# A minibinder for PTS sugar transporter subunit IIA

The target was PTS sugar transporter subunit IIA from Thermoanaerobaculum.

Target sequence: MRLDHLLLPEHVLLDIPARTREEVLYFVAQALERSGLVNSAEDLVDHLLEREKLGATVVGHEAAIPHCKLPSLKQVVVAFARTQEPVPFGPEPKDRARFFFFVLSPPDEPAAHLQVLAEIARLLRDRDVEAGLAKVKTPQELLVLLAKRDNA

Starting binder: MRRLSRAMIRRTLRELERLLRVFRRLRREFAGEGNEQLEEAIPIWEQEVRDYIAEYRRALRRR

Here is the predicted structure of the unmutated complex.
Amino acid sequence: MRLDHLLLPEHVLLDIPARTREEVLYFVAQALERSGLVNSAEDLVDHLLEREKLGATVVGHEAAIPHCKLPSLKQVVVAFARTQEPVPFGPEPKDRARFFFFVLSPPDEPAAHLQVLAEIARLLRDRDVEAGLAKVKTPQELLVLLAKRDNA
Amino acid sequence: MRRLSRAMIRRTLRELERLLRVFRRLRREFAGEGNEQLEEAIPIWEQEVRDYIAEYRRALRRR
Repeated sequence: MRLDHLLLPEHVLLDIPARTREEVLYFVAQALERSGLVNSAEDLVDHLLEREKLGATVVGHEAAIPHCKLPSLKQVVVAFARTQEPVPFGPEPKDRARFFFFVLSPPDEPAAHLQVLAEIARLLRDRDVEAGLAKVKTPQELLVLLAKRDNA
Repeated sequence: MRRLSRAMIRRTLRELERLLRVFRRLRREFAGEGNEQLEEAIPIWEQEVRDYIAEYRRALRRR
């Protein structure tokens, strides 16, 4: 499963002015609702917050992977957001994030869900990818950055 | 949850078993790298894979 194939340019939100966890979630959820992939932004935010209660989704280096199962979905949906400033995203003071990979999945496709999580974790280990997340200026540049893993 | 055929359950099990190996490798690769948050997350995701394998094996026996 290739991450750059799942991520549409209109679901790459760069430099959003969100300052809280809930604001980050709503910015992305509204974009997905506008494109018709999600029926209700509020319902998606509720599912993401419920998942966050089970354990923070921060994964270091100012990145987080908010994820949940969403019964209305027919396929895995991925989105990316970068905030203007790091945002609190967990119970500890160090749990701050600026780069957000959202992963939403139908409950009956756990393999696809977990494969995308593994792919994102592998990408975040790559120092060039990590550095590039802060530097890309367009959704297309992000997709090129993510695609480099498939050619290496 | 929609009803799954035996063939779909078997395909998902094969993918989950492959993913178990992927997460085991990731766990080793991140060990000692100093990224505490990811070092904590990977074992949790690995356990989710194990839980799904058990669930799908039970579903296969019921089919």

Every structure and binding effect described here came from computation rather than measurement.

## Along the two helices

We begin with the binder swaps R18Y/L38K/Y52E. In the starting design, our first parent sequence, R18 on helix 1 hydrogen-bonded to target Q115. On helix 2, L38 touched target V59, while Y52 hydrogen-bonded to target K69 and lay against P110 and L114. The modelled interaction got much weaker. Although K38 and E52 made new polar contacts, Y18 had no steady partner and E52 no longer reached target L114, so charge may have been poor compensation for lost packing.

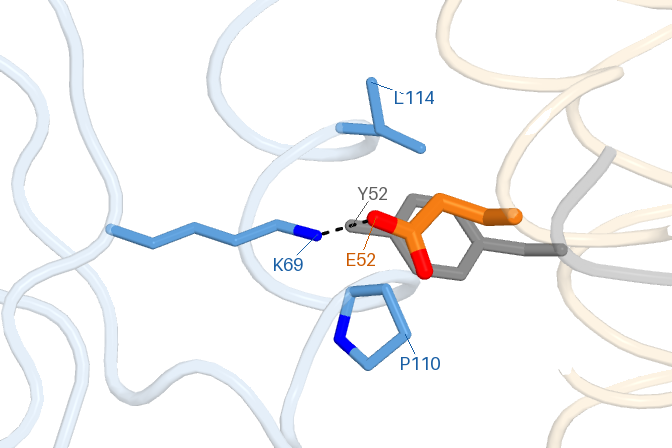
Y52E near target K69, P110 and L114, with the old side chain gray, the new one orange and target residues blue. Only one of the repeated predictions is pictured each time, with dashes for its possible hydrogen bonds; a bond that most other predictions lack is treated as absent in the text.

The next trial, V22K/F23M/L26A, concerned helix 1, where V22 grazed target A118, F23 covered target L114 and A118, and L26 met target A118 and R122. These swaps were predicted to weaken binding greatly. No reliable pose emerged, perhaps because a hydrophobic face had lost bulk and gained a charge.

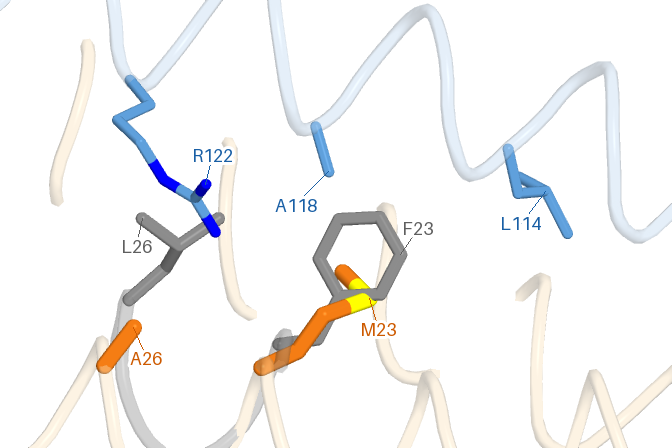
F23M and L26A beside target L114, A118 and R122.

Then came R2K/E29W/Y56I. Near the binder's N-terminus, R2 formed a salt bridge with target D108; E29 hydrogen-bonded to target R125 through its backbone, and Y56 rested on target P110. Predicted binding was far weaker. W29 still lay against target R125, but K2 and I56 held nothing steadily, which may have loosened that end of the interface.

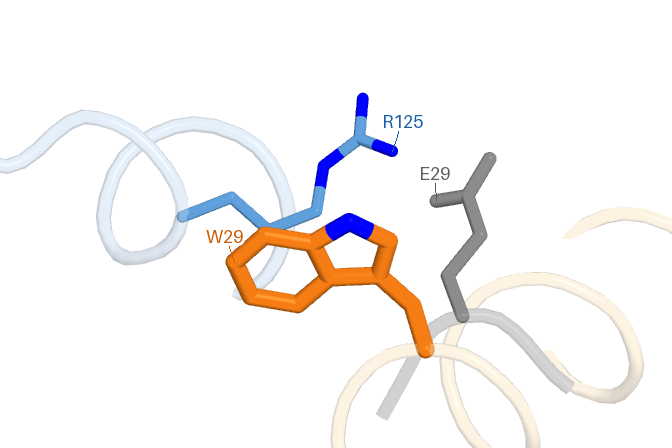
E29W beside target R125.

R2E/Q37D/L38V changed the same arginine and the start of helix 2. Q37 lay along target V58, V59 and G60, hydrogen-bonding to the G60 backbone and D95, and L38 touched target V59. The modelled interaction weakened sharply. D37 paired with target K94 but lost the glutamine's hydrogen bonds, and V38 kept its contact. E2 disengaged, plausibly repelled by target D108.

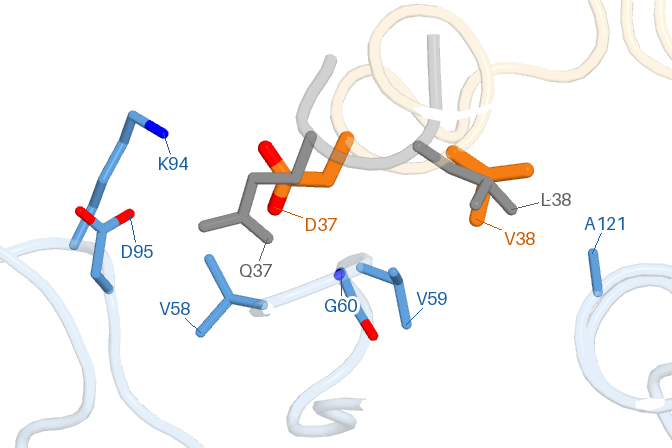
Q37D and L38V among target V58, V59, G60, K94 and D95.

In L19F/L38F/I44V, the outgoing L19 sat against target A111, L114 and Q115, L38 met target V59, and I44 had no steady partner. This combination was predicted to strengthen binding, and it became the parent sequence. Both phenylalanines kept the leucines' partners, and V44 reached target L54. The rings may have covered these largely nonpolar patches more fully, though no swap was tested alone.

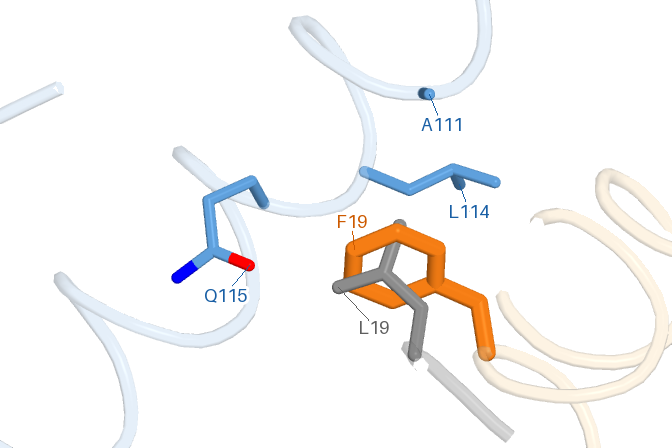
L19F against target A111, L114 and Q115.

On that background came L16M/E40Q/V49M. L16 touched target P110 and V49 touched target L114, while E40 paired with target K94 close to the acidic E92 and D95. The modelled interaction became much weaker. Q40 gave up the salt bridge. Both methionines contacted target L114, while binder F19 lost target A111 and L114, suggesting that the longer chains crowded the ring aside.

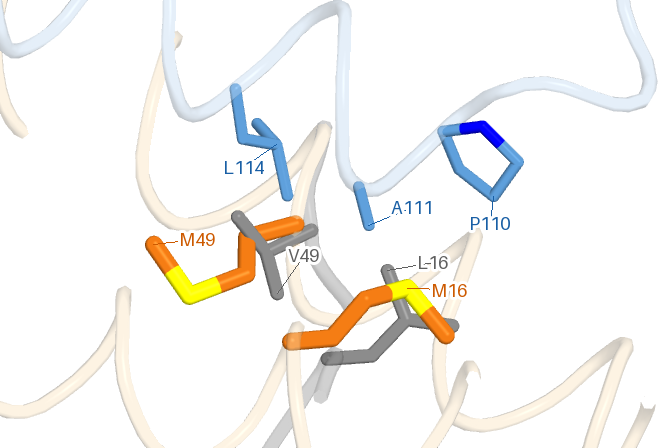
L16M and V49M around target P110, A111 and L114.

## The middle of helix 2 and its surroundings

Now consider L16F/W45F/E48S. L16 bordered target P110; W45 spanned target V59, I65, L117 and A121; and E48 made a salt bridge with target R51 and a hydrogen bond with target H67. The prediction was for much weaker binding. The binder could not be placed confidently, so shrinking the broadly engaged tryptophan was only one possible cause.

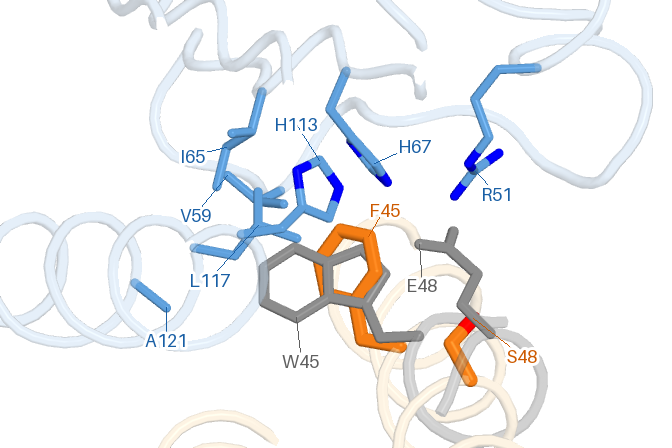
W45F and E48S amid target R51, V59, I65, H67, L117 and A121.

E29K/W45F/Y56F combined that tryptophan swap with changes to E29, now paired with target R125, and Y56, on target P110. Again the modelled interaction got far weaker. F45 touched target V59 and H67 but missed I65, L117 and A121, and K29 lost the salt bridge. A smaller ring and a reversed charge could both have contributed.

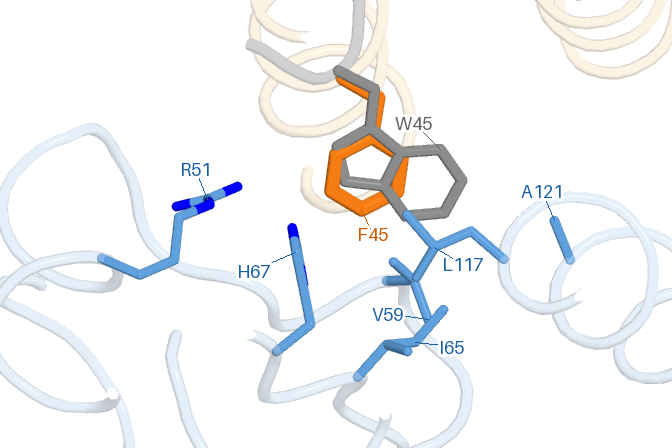
W45F with target V59, I65, H67, L117 and A121.

L16A/F38L/E40F replaced the residues touching target P110, V59 and K94, respectively. It was predicted to weaken binding severely and gave no dependable pose. Two hydrophobic side chains had shrunk and a salt-bridging acid had gone, and any of these could have mattered.

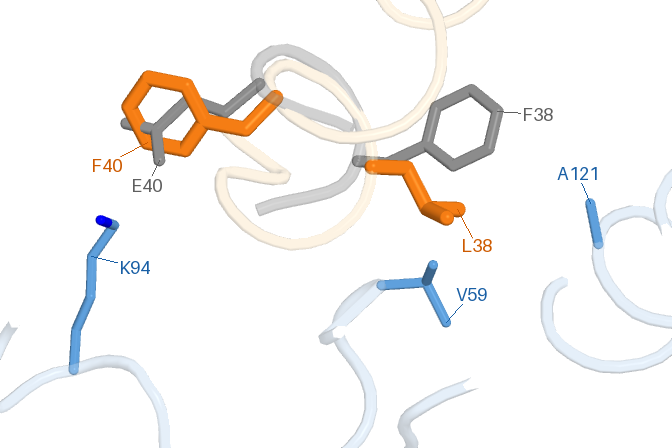
F38L and E40F, overlaid on the parent's pose, near target V59, K94 and A121.

With F23R/Q37H/V49N, the trial altered two residues on target L114, F23 and V49, along with Q37, which hydrogen-bonded to the target backbone at G60 and K94. Much weaker predicted binding followed, with the binder's placement uncertain. Polar groups probably suited the surface around that leucine poorly, since burying them means stripping away water.

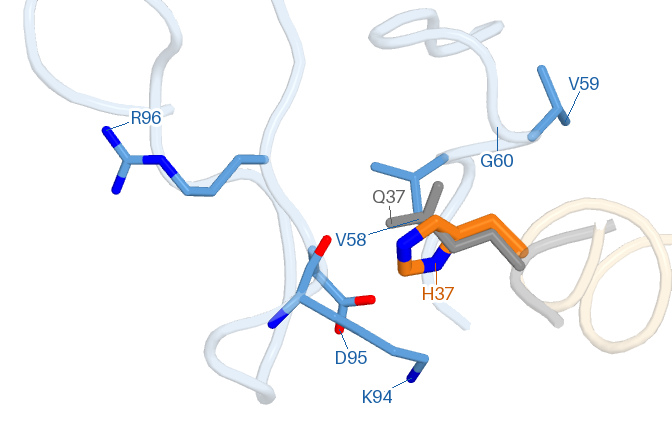
Q37H, overlaid on the parent's pose, near target V58, V59, G60 and K94.

Next was E33L/A41V/E55T. E33 and E55 formed salt bridges with target R125 and K69, respectively, while A41 only brushed target A56, V58 and V59. The modelled interaction got weaker. V41 reached target T57 and V59, but binder W45 lost target V59 and both bridges disappeared, which likely outweighed the added packing.

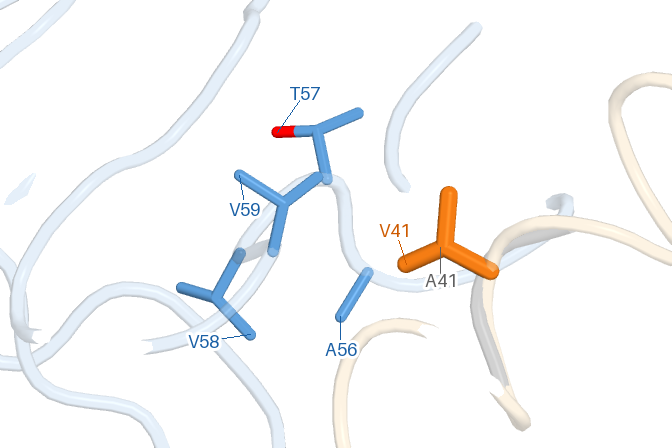
A41V beside target A56, T57, V58 and V59.

What about F23Y/F30E/E48D? F23 lay on target L114 and A118, F30 leaned on target R125, and E48 engaged target R51 and H67. The modelled interaction got stronger, and all three swaps entered the parent sequence. Y23 kept its packing and added a hydrogen bond to the backbone of target L114. E30 paired with target R125 and hydrogen-bonded to H61, while the shorter D48 switched to target K69. Together they seemed to improve the polar fit while preserving the hydrophobic center.

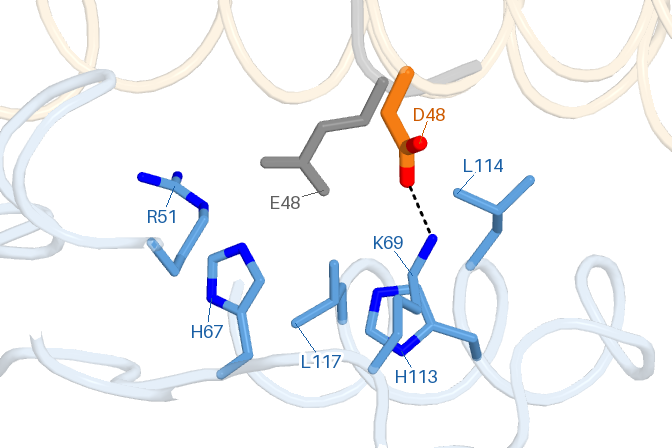
E48D among target R51, H67, K69 and H113.

## The rim of the interface

L16F/V22W/Y52M followed. L16 touched target P110, V22 skimmed target A118 and R122, and Y52 lay against target K69 and P110, hydrogen-bonding to K69 and the P107 backbone. Binding was predicted to weaken greatly. Without a trustworthy pose, the tyrosine's lost hydrogen bonds and crowding by the new rings both remained possible explanations.

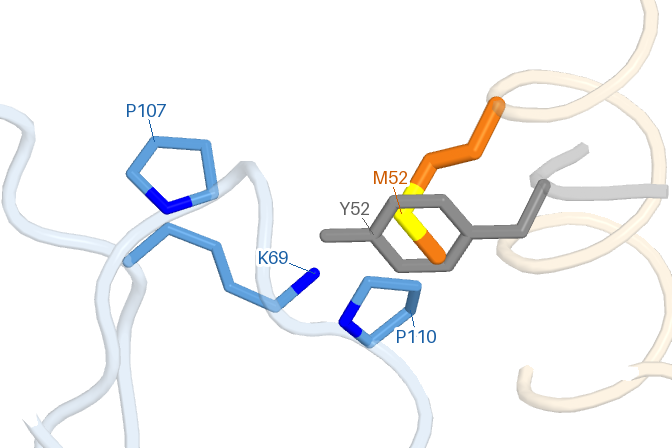
Y52M, overlaid on the parent's pose, near target K69, P107 and P110.

L4M/E33D/A41I involved lightly engaged positions: L4 had no steady contact, E33 now only grazed target R125, and A41 brushed the target loop around V58. The modelled interaction weakened. D33 gained a salt bridge with target R125 and I41 met target T57 and V59, but binder V44 lost target R51. As with valine earlier, a branched residue at 41 may have been too bulky.

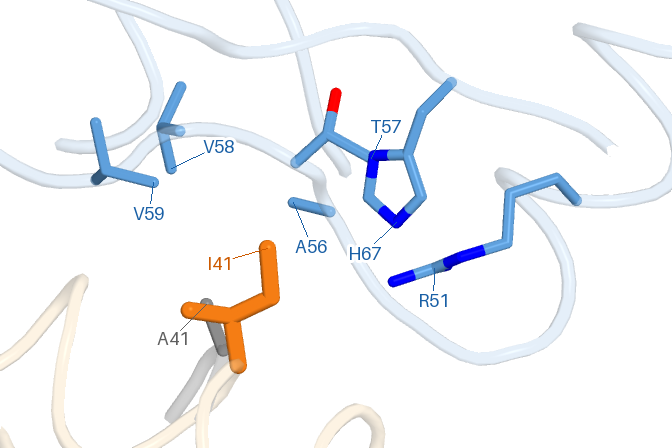
A41I near target R51, A56, T57, V58 and V59.

In T12H/E33D/I42Y, T12 and E33 made only glancing contact with target P110 and R125, respectively, and I42 had no steady partner. Predicted binding was essentially unchanged, and the parent sequence stayed. D33 again paired with target R125, while H12 and Y42 found no lasting contact. An extra bridge there apparently added little, or was offset by other changes.

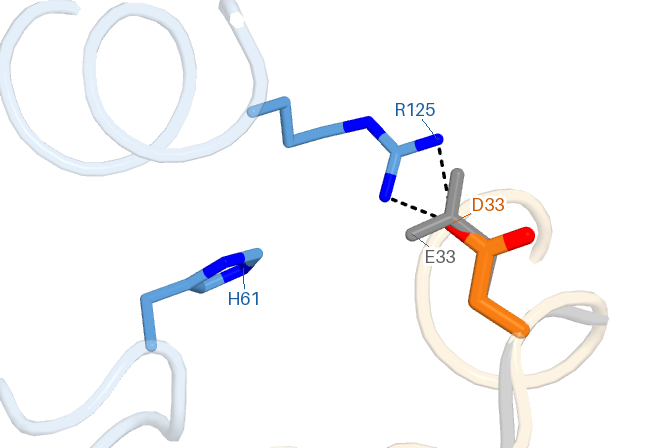
E33D near target H61 and R125.

## The aromatic contacts and the target loops

Turn now to E30M/W45F/Y56F. E30 engaged target H61 and R125, W45 spanned target V59, I65, H67, L117 and A121, and Y56 touched target P110. The modelled interaction got much weaker. M30 lost the polar bonds, while F56 stayed on target P110. F45 again reached only target V59 and H67, suggesting that phenylalanine was too small for this site.

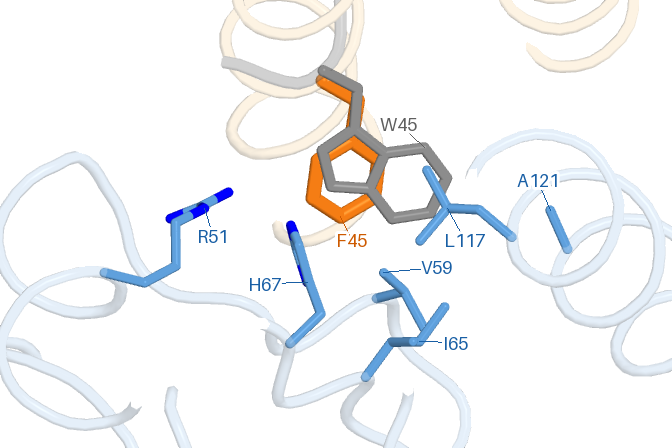
W45F facing target V59, I65, H67, L117 and A121.

Y23F/R28L/Q37G changed R28, which had no steady contact, and two side chains that hydrogen-bonded to the target backbone: Y23 at target L114, and Q37 at target G60 and K94. These swaps were predicted to weaken binding. F23 kept its packing and binder F38 gained a backbone hydrogen bond with target V59, but that apparently did not replace the lost side-chain bonds.

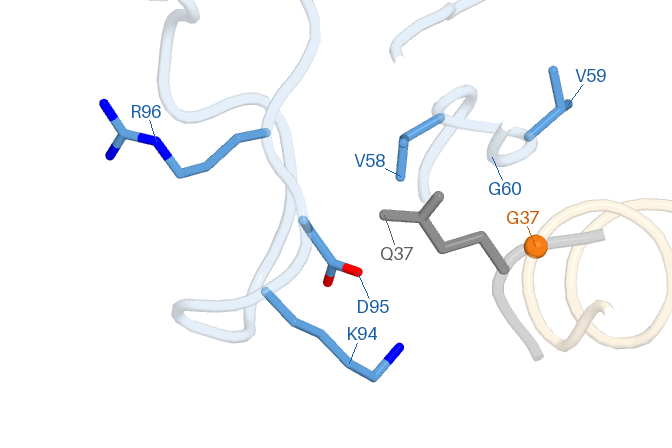
Q37G beside target V58, V59, G60 and K94.

Y23R/Q37P/Y52F replaced those same two backbone partners, plus Y52, which hydrogen-bonded to target K69 and P107. The computed interaction was far weaker, and no pose could be assigned with confidence. Losing the ring at 23, the amide at 37 and the hydroxyl at 52 probably disturbed several anchors at once.

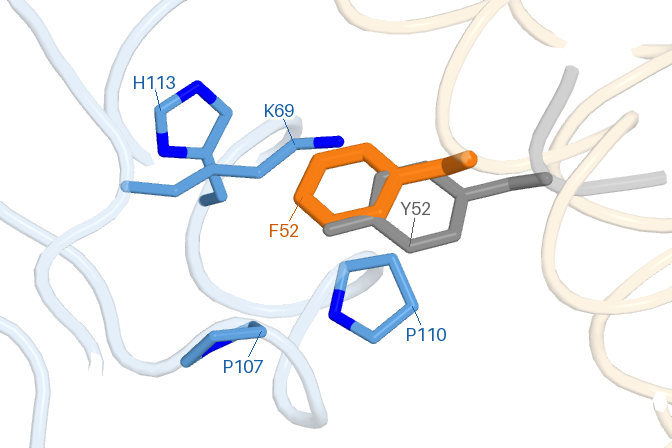
Y52F near target K69, P107, P110 and H113.

In Y23Q/Q37S/F38L, the swaps removed the tyrosine on target L114 and A118, the glutamine along target V58 to G60, and the phenylalanine on target V59 and A121. The modelled interaction weakened greatly. The binder shifted, leaving Q23 just brushing target A118 and neither S37 nor L38 in steady contact. The smaller side chains presumably could not hold the earlier arrangement.

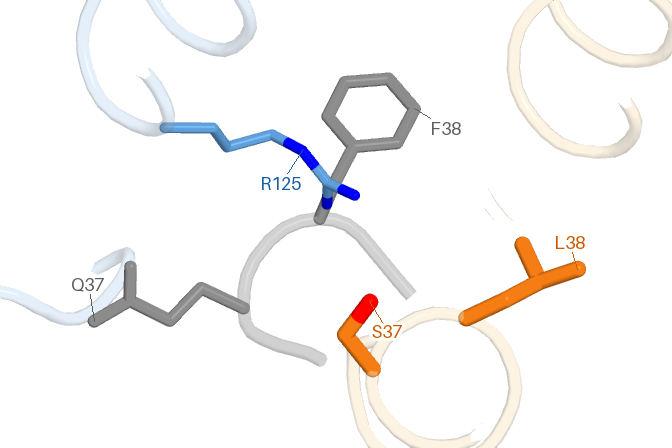
Q37S and F38L with target R125, the old binder overlaid on the new pose.

## What this target wanted from a binder

The best design overall carried L19F/F23Y/F30E/L38F/I44V/E48D. It had a confidently modelled interface and was predicted to bind more strongly than the start.

Final sequence: MRRLSRAMIRRTLRELERFLRVYRRLRREEAGEGNEQFEEAIPVWEQDVRDYIAEYRRALRRR

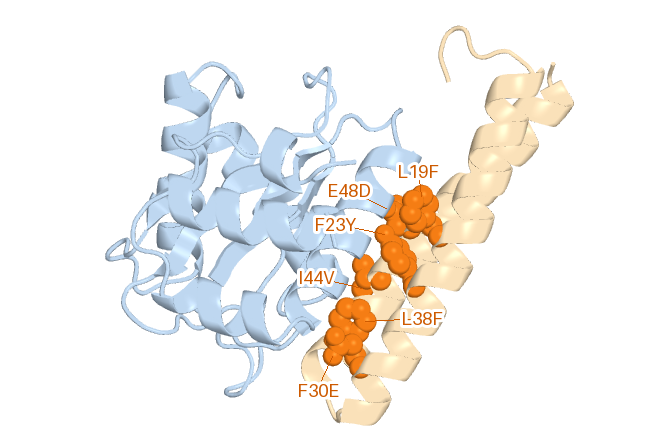
The final complex, with the target pale blue, the binder pale orange and side chains changed from the start as orange spheres.

Because swaps always came in groups, the lessons for single positions remained inferences. The predictions favored an aromatic center: binder F19 and Y23 on the target helix around L114, F38 on target V59 and A121, and W45 reaching target I65 and L117. Binder L16, L26, V44 and V49 supplied aliphatic packing around it.

They also favored polar groups with specific partners. Binder Y23, Q37 and Y52 hydrogen-bonded to the target backbone, acids at binder 29 and 30 met target R125, and binder D48 met target K69.

The predictions went against combinations that shrank W45, enlarged A41, replaced Q37 or Y52, removed the ring at binder position 23, or put other side chains in place of L16 and V49. New salt bridges did not rescue designs that gave up established packing and hydrogen bonds, so the favored approach was to keep the hydrophobic center intact and add polar contacts around it.